Changes to a nanobody against a RelE/ParE family toxin

The target is a type II toxin-antitoxin system RelE/ParE family toxin from a Chloroflexota bacterium.

Target sequence: MKHAETDSFWADWSRLNSSERELFKDAVRALNDALAERGLRAVPEWPPKLRVRPMTGRPGIWELTWSFAGSDGRATFEIADFDGQPGIRWRRVGRYDVYAQP

Starting nanobody, numbered sequentially along the chain: QVQLQESGGGLVQAGGSLRLSCAASGITSNVKSMAWYRQTPGKQRERIAIIRLFAGPEYVDSVKGRFTISRDDAKNTMYLQMNSLIPEDTAVYYCNLGAYMDGRSVEFWGRGTQVTVSS

Predicted complex (target, then binder):
């Protein structure tokens, strides 16, 4: 699975603490495992602990939300082409404020 | 200042193993990737293995199954375990680190370590 990240994503990432970074890495790992057989072009079956949906009012942007023990992680991504193969371009990561500029 | 230092190179007989290490110091920002390159005289430097933050390890076909890249995030250290070495693996091996610093992506290189595989 190909992944890319925007400059905005890296700026957001630099503001996360180590616990938040590990939680996002775990979420991406679960996402990668789920996509290993089906790819991005089929309607993917997402892991039960992840909420992934198209973002209302923002064509082409997807939102990822996951929480456990009261934690609210949020990220946005787009599906992009990497030399003929679909992949993920991460746009933002953080909390609810991410949605002001997804 | 970011510095990368390779170690673990040397002379080894064909069929043998070596473990390369790359210690990073001076890191004050986000590491995006760590990679191993190698270069033989007269040829372009070739990336042979990479670990990215959000994807598992990737290898070129010539080393797949024989070499293993790994990292210890707590120590900012990367390793390359090289097994079943053949004379064609003889090269200078370079450590590479990609980072996000001061609002942009940058790369850093080690000085290289010689690996020599004798028949």
């Amino acid at each position: 699975m190909k992944h890319a990240e925007t400059d905005s994503f890296w700026a957001d990432w630099s503001r996360l603490n180590s616990s938040e970074r590990e939680l996002f890495k775990d979420a991406v790992r679960a996402l990668n495992d789920a996509l290993a057989e089906r790819g991005l072009r089929a309607v993917p079956e997402w892991p039960p602990k992840l909420r992934v949906r198209p973002m209302t009012g923002r064509p082409g942007i997807w939102e990822l939300t996951w929480s456990f023990a009261g934690s609210d992680g949020r990220a946005t991504f787009e599906i992009a082409d990497f030399d003929g193969q679909p992949g993920i371009r991460w746009r933002r990561v953080g909390r609810y404020d991410v949605y002001a500029q997804p | 200042q970011v510095q990368l230092q390779e170690s673990g190179g040397g002379l080894v007989q064909a069929g043998g193993s070596l473990r390369l290490s790359c210690a990073a110091s001076g890191i004050t920002s986000n590491v995006k990737s760590m990679a191993w390159y190698r270069q033989t005289p007269g040829k372009q430097r070739e990336r042979i293995a990479i670990i990215r933050l959000f994807a598992g390890p990737e290898y070129v076909d010539s080393v797949k199954g024989r070499f293993t890249i790994s990292r210890d995030d707590a120590k900012n250290t990367m390793y390359l375990q090289m097994n079943s070495l053949i004379p064609e693996d003889t090269a200078v091996y370079y450590c590479n680190l990609g980072a996000y610093m001061d609002g942009r992506s940058v790369e850093f290189w080690g000085r290289g370590t010689q690996v020599t595989v004798s028949s």

All structures and binding effects described here are computed predictions rather than measurements.

The first candidate is N30D+A55L. The binder's Asn30, in CDR1, lies against target Ser14 and hydrogen-bonds to Arg21, while its Ala55, in CDR2, grazes target Met1. This variant should bind less tightly than the parent sequence. Asp30 forms a salt bridge with target Arg21 and Leu55 reaches target His3, but binder Phe54 loses both His3 and its backbone hydrogen bond to target Asn32, which may outweigh the gains.

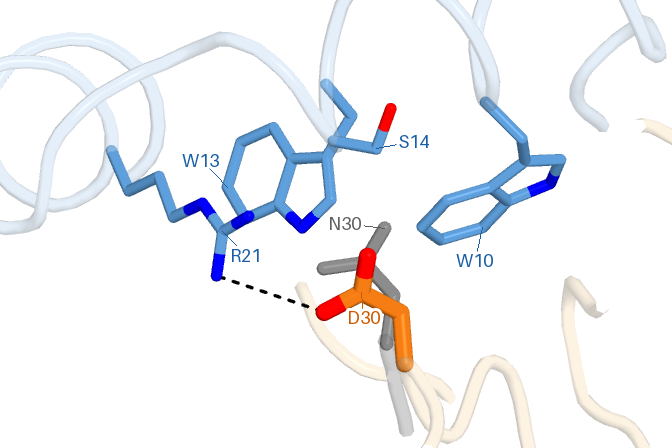
N30D, with the old side chain gray, the new one orange, and target Trp10, Trp13, Ser14 and Arg21 blue. These views use one predicted model apiece and draw its polar contacts as dashes; the description keeps to bonds found in a majority of the models.

A55E changes only that alanine beside target Met1. Relative to the parent sequence, it is predicted to make a better binder, and it is carried forward. Glu55 lies along target Lys2 and His3 and hydrogen-bonds to the His3 backbone. That added grip probably helps, even though binder Arg52 now sits near the similarly charged Lys2.

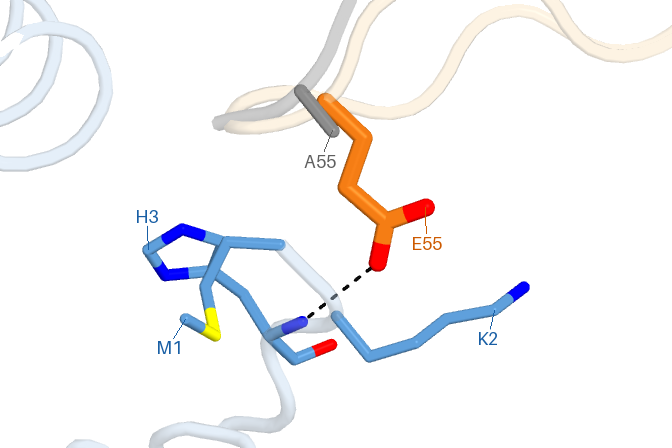
A55E beside target Met1, Lys2 and His3.

F54P+E58D alters two CDR2 residues. Phe54 nestles among target His3, Glu5, Phe9, Trp13, Phe24 and Val28, and Glu58 forms a salt bridge with target Lys2. Predicted affinity falls far short of the parent's, and no reliable binding mode emerges. Proline removes the aromatic ring and constrains the backbone, a plausible cause, although the shorter acid at 58 may contribute.

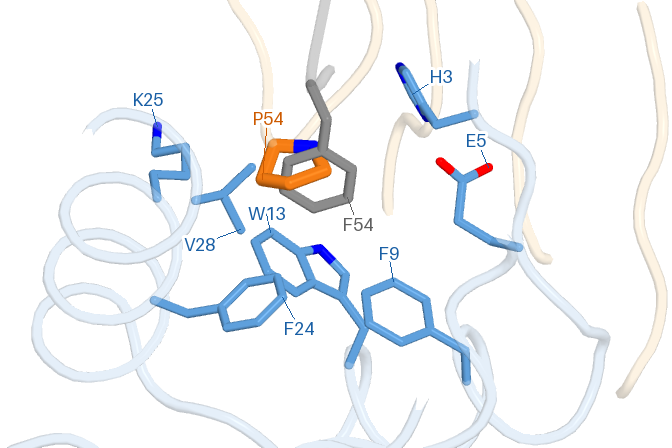
F54P among target His3, Phe9, Trp13, Phe24 and Val28.

Y100R replaces a CDR3 tyrosine that rests on target Asp7 and Trp10. Essentially no effect on affinity is expected, and the parent stays. Arg100 keeps the Trp10 contact and forms a salt bridge with Asp7, while binder Leu53 loses target Lys25. The gain and loss may roughly cancel.

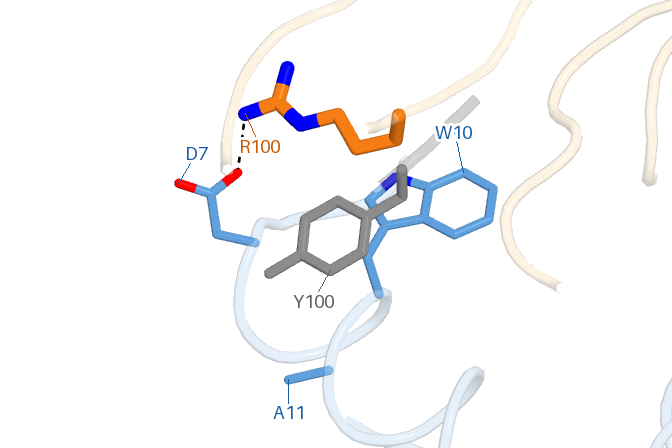
Y100R beside target Asp7, Trp10 and Ala11.

E55M exchanges the glutamate that contacts target Lys2 and His3. The variant should bind about as well as the parent sequence, so Glu55 is retained. Methionine covers the same two residues without the hydrogen bond, and binder Arg52 is no longer close to Lys2. Lying along this stretch may matter more than carrying a charge.

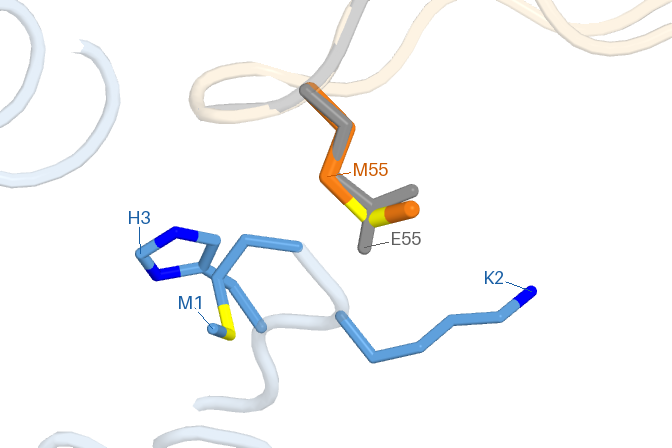
E55M beside target Met1, Lys2 and His3.

K32R+R52I+L53Y+F54T spans CDR1 and CDR2. Lys32 leans on target Trp10, Arg52 is near target Lys2, Leu53 touches target Trp10, Trp13 and Lys25, and Phe54 occupies the largely hydrophobic patch around target Phe24. The result is predicted to be a much poorer binder, with no dependable placement on the target. A small polar threonine may leave that patch uncovered, but the four changes cannot be separated.

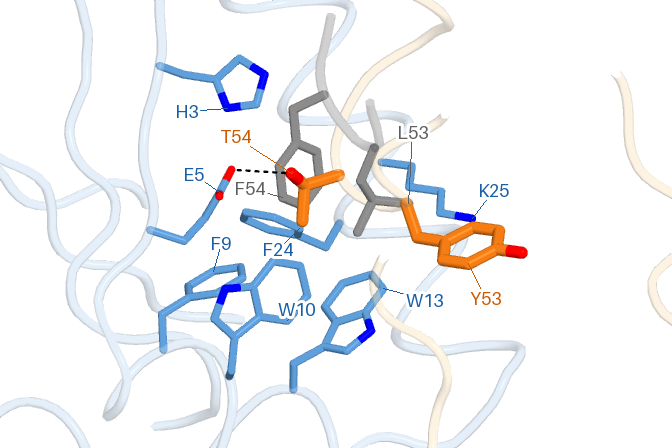
F54T and L53Y with target Phe9, Trp10, Trp13 and Phe24.

L53F enlarges the leucine that meets target Trp10, Trp13 and Lys25. Its computed affinity trails that of the parent sequence. Phe53 touches the same partners, while binder Glu55 no longer rests against target His3. With Phe54 next door, a second ring may have no room to settle usefully.

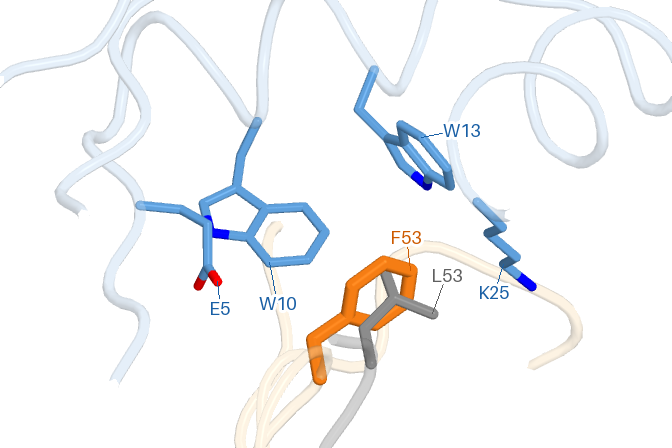
L53F with target Glu5, Trp10, Trp13 and Lys25.

In R52K+F54Y+E58D+Y100N, the outgoing Arg52 and Glu58 are both near target Lys2, Phe54 sits in the hydrophobic patch, and Tyr100 covers target Asp7 and Trp10. The expected effect on affinity is strongly detrimental, and the complex cannot be modelled with confidence. Burying a tyrosine hydroxyl could be costly, as could shortening the side chains at 58 and 100.

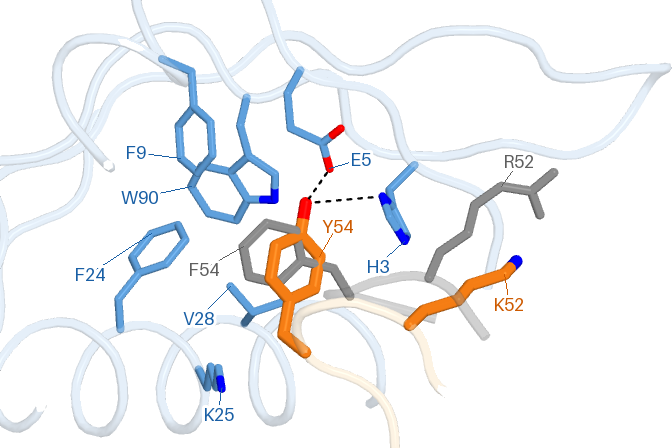
F54Y and R52K with target His3, Phe9, Phe24, Val28 and Trp90.

L53F+F54L+Y100R+G103N changes the CDR2 pair covering the target from Trp10 and Trp13 across to Phe24 and Val28. It also replaces Tyr100, on target Asp7 and Trp10, and CDR3 Gly103, which only brushes Asp7. This variant should bind more tightly than the parent sequence, and all four changes are carried forward.

Phe53 now contacts target Glu5, Phe9, Trp10 and Trp13, taking over part of the old Phe54 site. Leu54 meets target His3, Phe24, Val28 and Trp90 and keeps the backbone hydrogen bond to Asn32. Arg100 pairs with target Asp7, which Asn103 hardly reaches. Since L53F alone was unfavorable and Y100R neutral, the smaller leucine plausibly makes room for the neighboring ring, though no candidate isolates this.

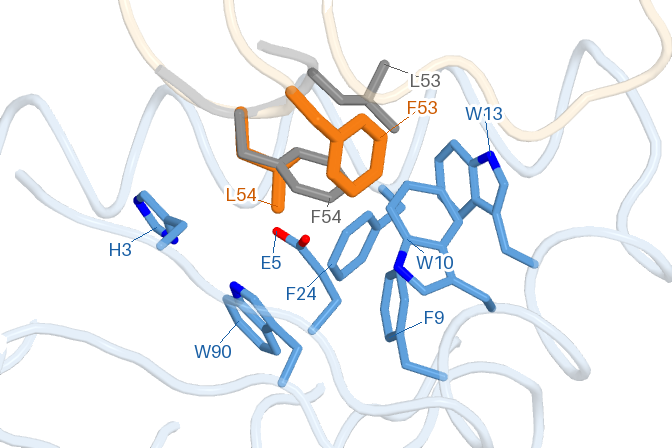
F54L and L53F among target Phe9, Trp10, Trp13, Phe24 and Trp90.

L54R replaces the leucine lying against target His3, Phe24, Val28 and Trp90. Relative to the new parent, it is predicted to make a far poorer binder, with no convincing bound arrangement. A long, charged side chain is probably ill suited to such nonpolar surroundings.

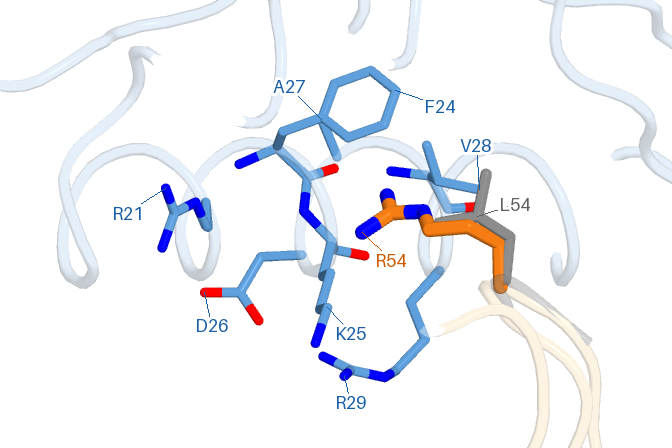
L54R, laid onto the earlier design's pose, near target Phe24, Lys25 and Val28.

S29T+R52S alters CDR1 Ser29, which touches target Arg21 and makes a backbone hydrogen bond to Trp13, and the binder arginine near target Lys2. Modelled affinity lags far behind the parent's. Thr29 loses the hydrogen bond and scarcely reaches Arg21, and Ser52 has no lasting target contact. Any relief of charge repulsion is apparently outweighed, perhaps because threonine's branch fits badly or because Arg52 supports its own loop.

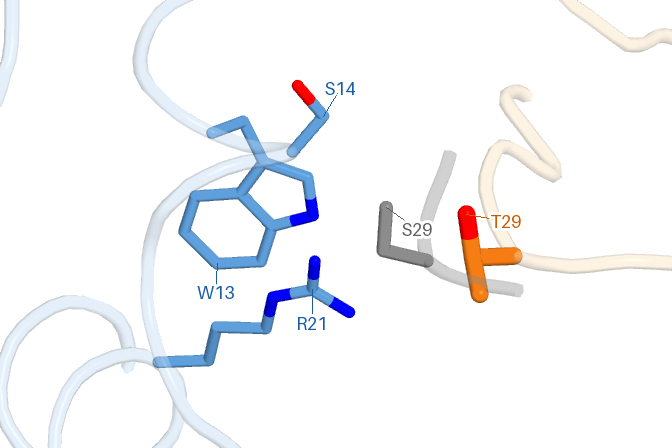
S29T beside target Trp13, Ser14 and Arg21.

T28Q+S29W+K32M+L54Q combines three CDR1 changes with one at Leu54 in the hydrophobic patch. Thr28 has no persistent partner, Ser29 bonds to target Trp13, and Lys32 rests on target Trp10. A severely detrimental effect on affinity is predicted, and the binder's position is uncertain. Polar glutamine at 54 and bulky tryptophan at 29 are both reasonable suspects.

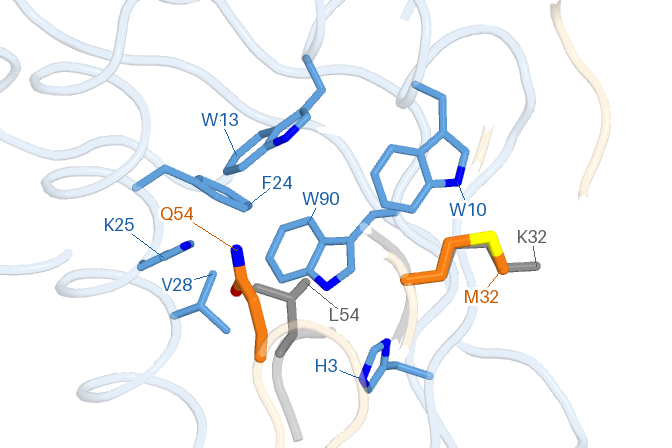
L54Q and K32M with target Trp10, Trp13, Phe24, Val28 and Trp90.

F53I+E55G+R100Y+M101K replaces the ring on target Phe9 and Trp13, the glutamate on target Lys2 and His3, the arginine paired with target Asp7, and a CDR3 methionine without a stable contact. The variant should bind much less tightly than the parent sequence. Ile53 reaches only target Trp10 and Lys25, Gly55 disengages, Tyr100 packs without a salt bridge, and Lys101 finds no partner. Although Leu54 picks up target Glu5, Phe9 and Trp13, CDR1 also loses contacts, suggesting a broadly loosened interface.

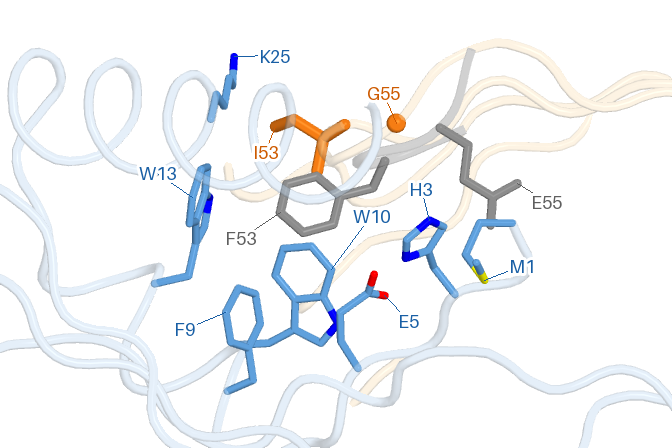
F53I and E55G with target His3, Phe9, Trp10, Trp13 and Lys25.

S29W+N30T+K32R+L54F changes the serine bonded to target Trp13, two CDR1 residues now resting on target Trp10, and the leucine beside target Phe24. The prediction is for a much poorer binder than the parent, without a trustworthy bound structure. It recreates the adjacent phenylalanines that were unfavorable earlier, and the CDR1 changes may compound that.

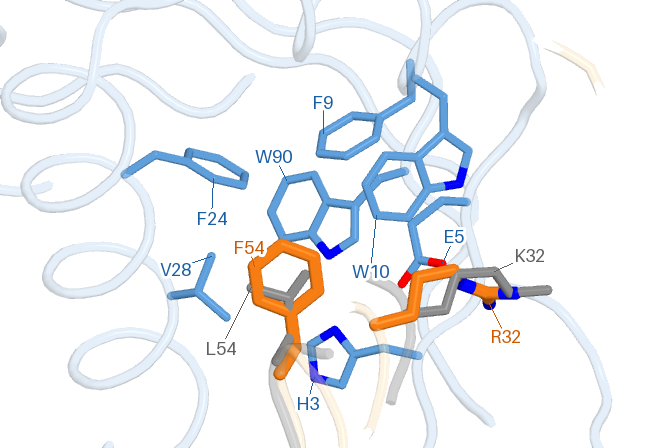
L54F and K32R with target Phe9, Trp10, Phe24, Val28 and Trp90.

G98T+E107D changes two CDR3 residues, neither in regular contact with the target. Its predicted affinity exceeds that of the parent sequence, and both changes are kept. Neither new residue engages the target, but binder Asn103 settles onto target Asp7, and framework Arg71 is no longer near the like charge of target Lys25. An indirect effect on loop shape is possible, though the contacts do not establish a cause.

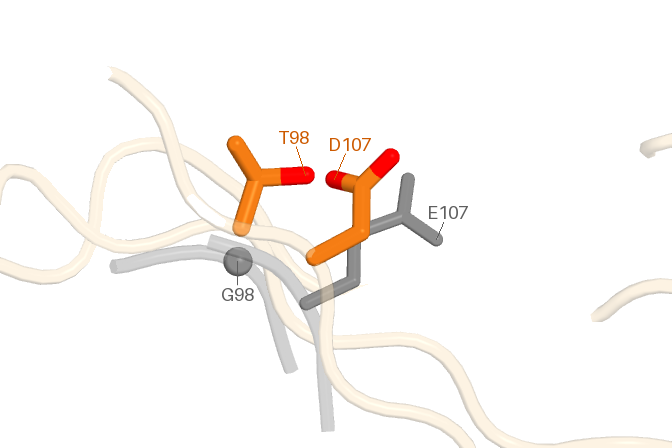
G98T and E107D, with no target residue close enough to draw.

N30Y+F53L+R100K+N103Q involves all three loops. Asn30 rests on target Trp10 and bonds to its backbone, Phe53 covers target Glu5, Phe9, Trp10 and Trp13, and Arg100 and Asn103 meet target Asp7. The expected effect on affinity is strongly detrimental. Tyr30 gains contacts, including hydrogen bonds to target Ser14 and Arg21, and Lys100 preserves the salt bridge. However, Leu53 gives up Glu5 and Phe9, Gln103 only skims Asp7, and binder Ser29 loses its bond to Trp13. These losses probably count for more than the tyrosine adds.

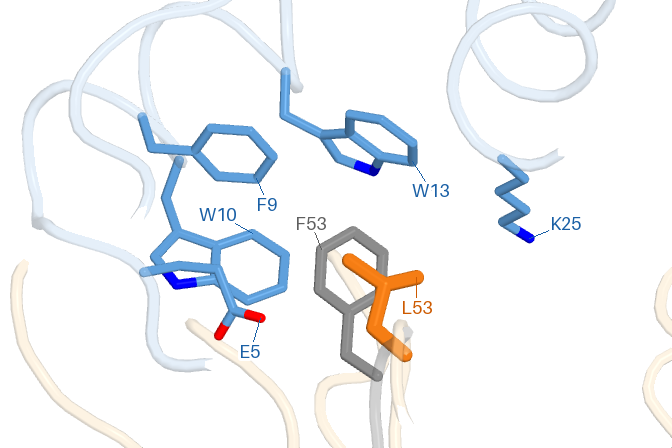
F53L with target Glu5, Phe9, Trp10 and Trp13.

The best design overall is L53F+F54L+A55E+G98T+Y100R+G103N+E107D. It is predicted to bind far better than the starting nanobody, with moderate confidence in the modelled interface.

Final sequence: QVQLQESGGGLVQAGGSLRLSCAASGITSNVKSMAWYRQTPGKQRERIAIIRFLEGPEYVDSVKGRFTISRDDAKNTMYLQMNSLIPEDTAVYYCNLTARMDNRSVDFWGRGTQVTVSS

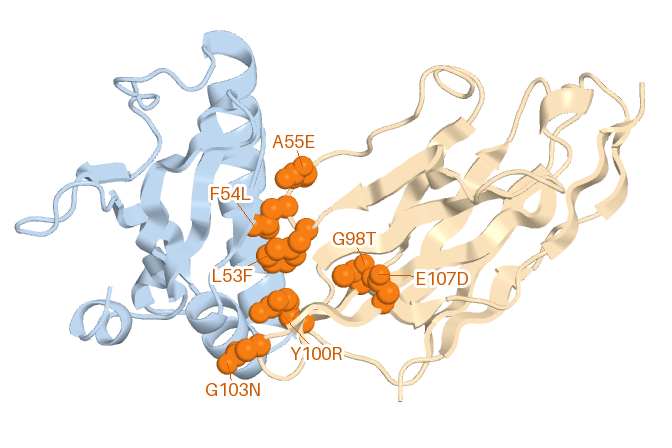
The whole final complex, with the target pale blue, the binder pale orange and side chains that differ from the start as orange spheres.

The predictions favor a hydrophobic CDR2 pair at the heart of the interface: phenylalanine at 53 against target Phe9, Trp10 and Trp13, together with leucine at 54 against target Phe24, Val28 and Trp90. Around it, they favor a long side chain at 55, glutamate or methionine, along target Lys2 and His3. The best design also keeps Ser29 bonded to target Trp13, and Asn30 and Lys32 on target Trp10. Binder Glu58, framework Asp73 and Arg100 form salt bridges with target Lys2, Lys25 and Asp7 respectively, although tyrosine at 100 does about as well when compared directly. Binder Thr98 and Asp107 are favored together despite making no direct contact.

The predictions argue against arginine at 54 and against phenylalanine at both 53 and 54. Candidates with proline or a polar residue at 54, a larger residue at 29, or an aliphatic residue at 53 beside Leu54 also fare badly, though always in the company of other changes.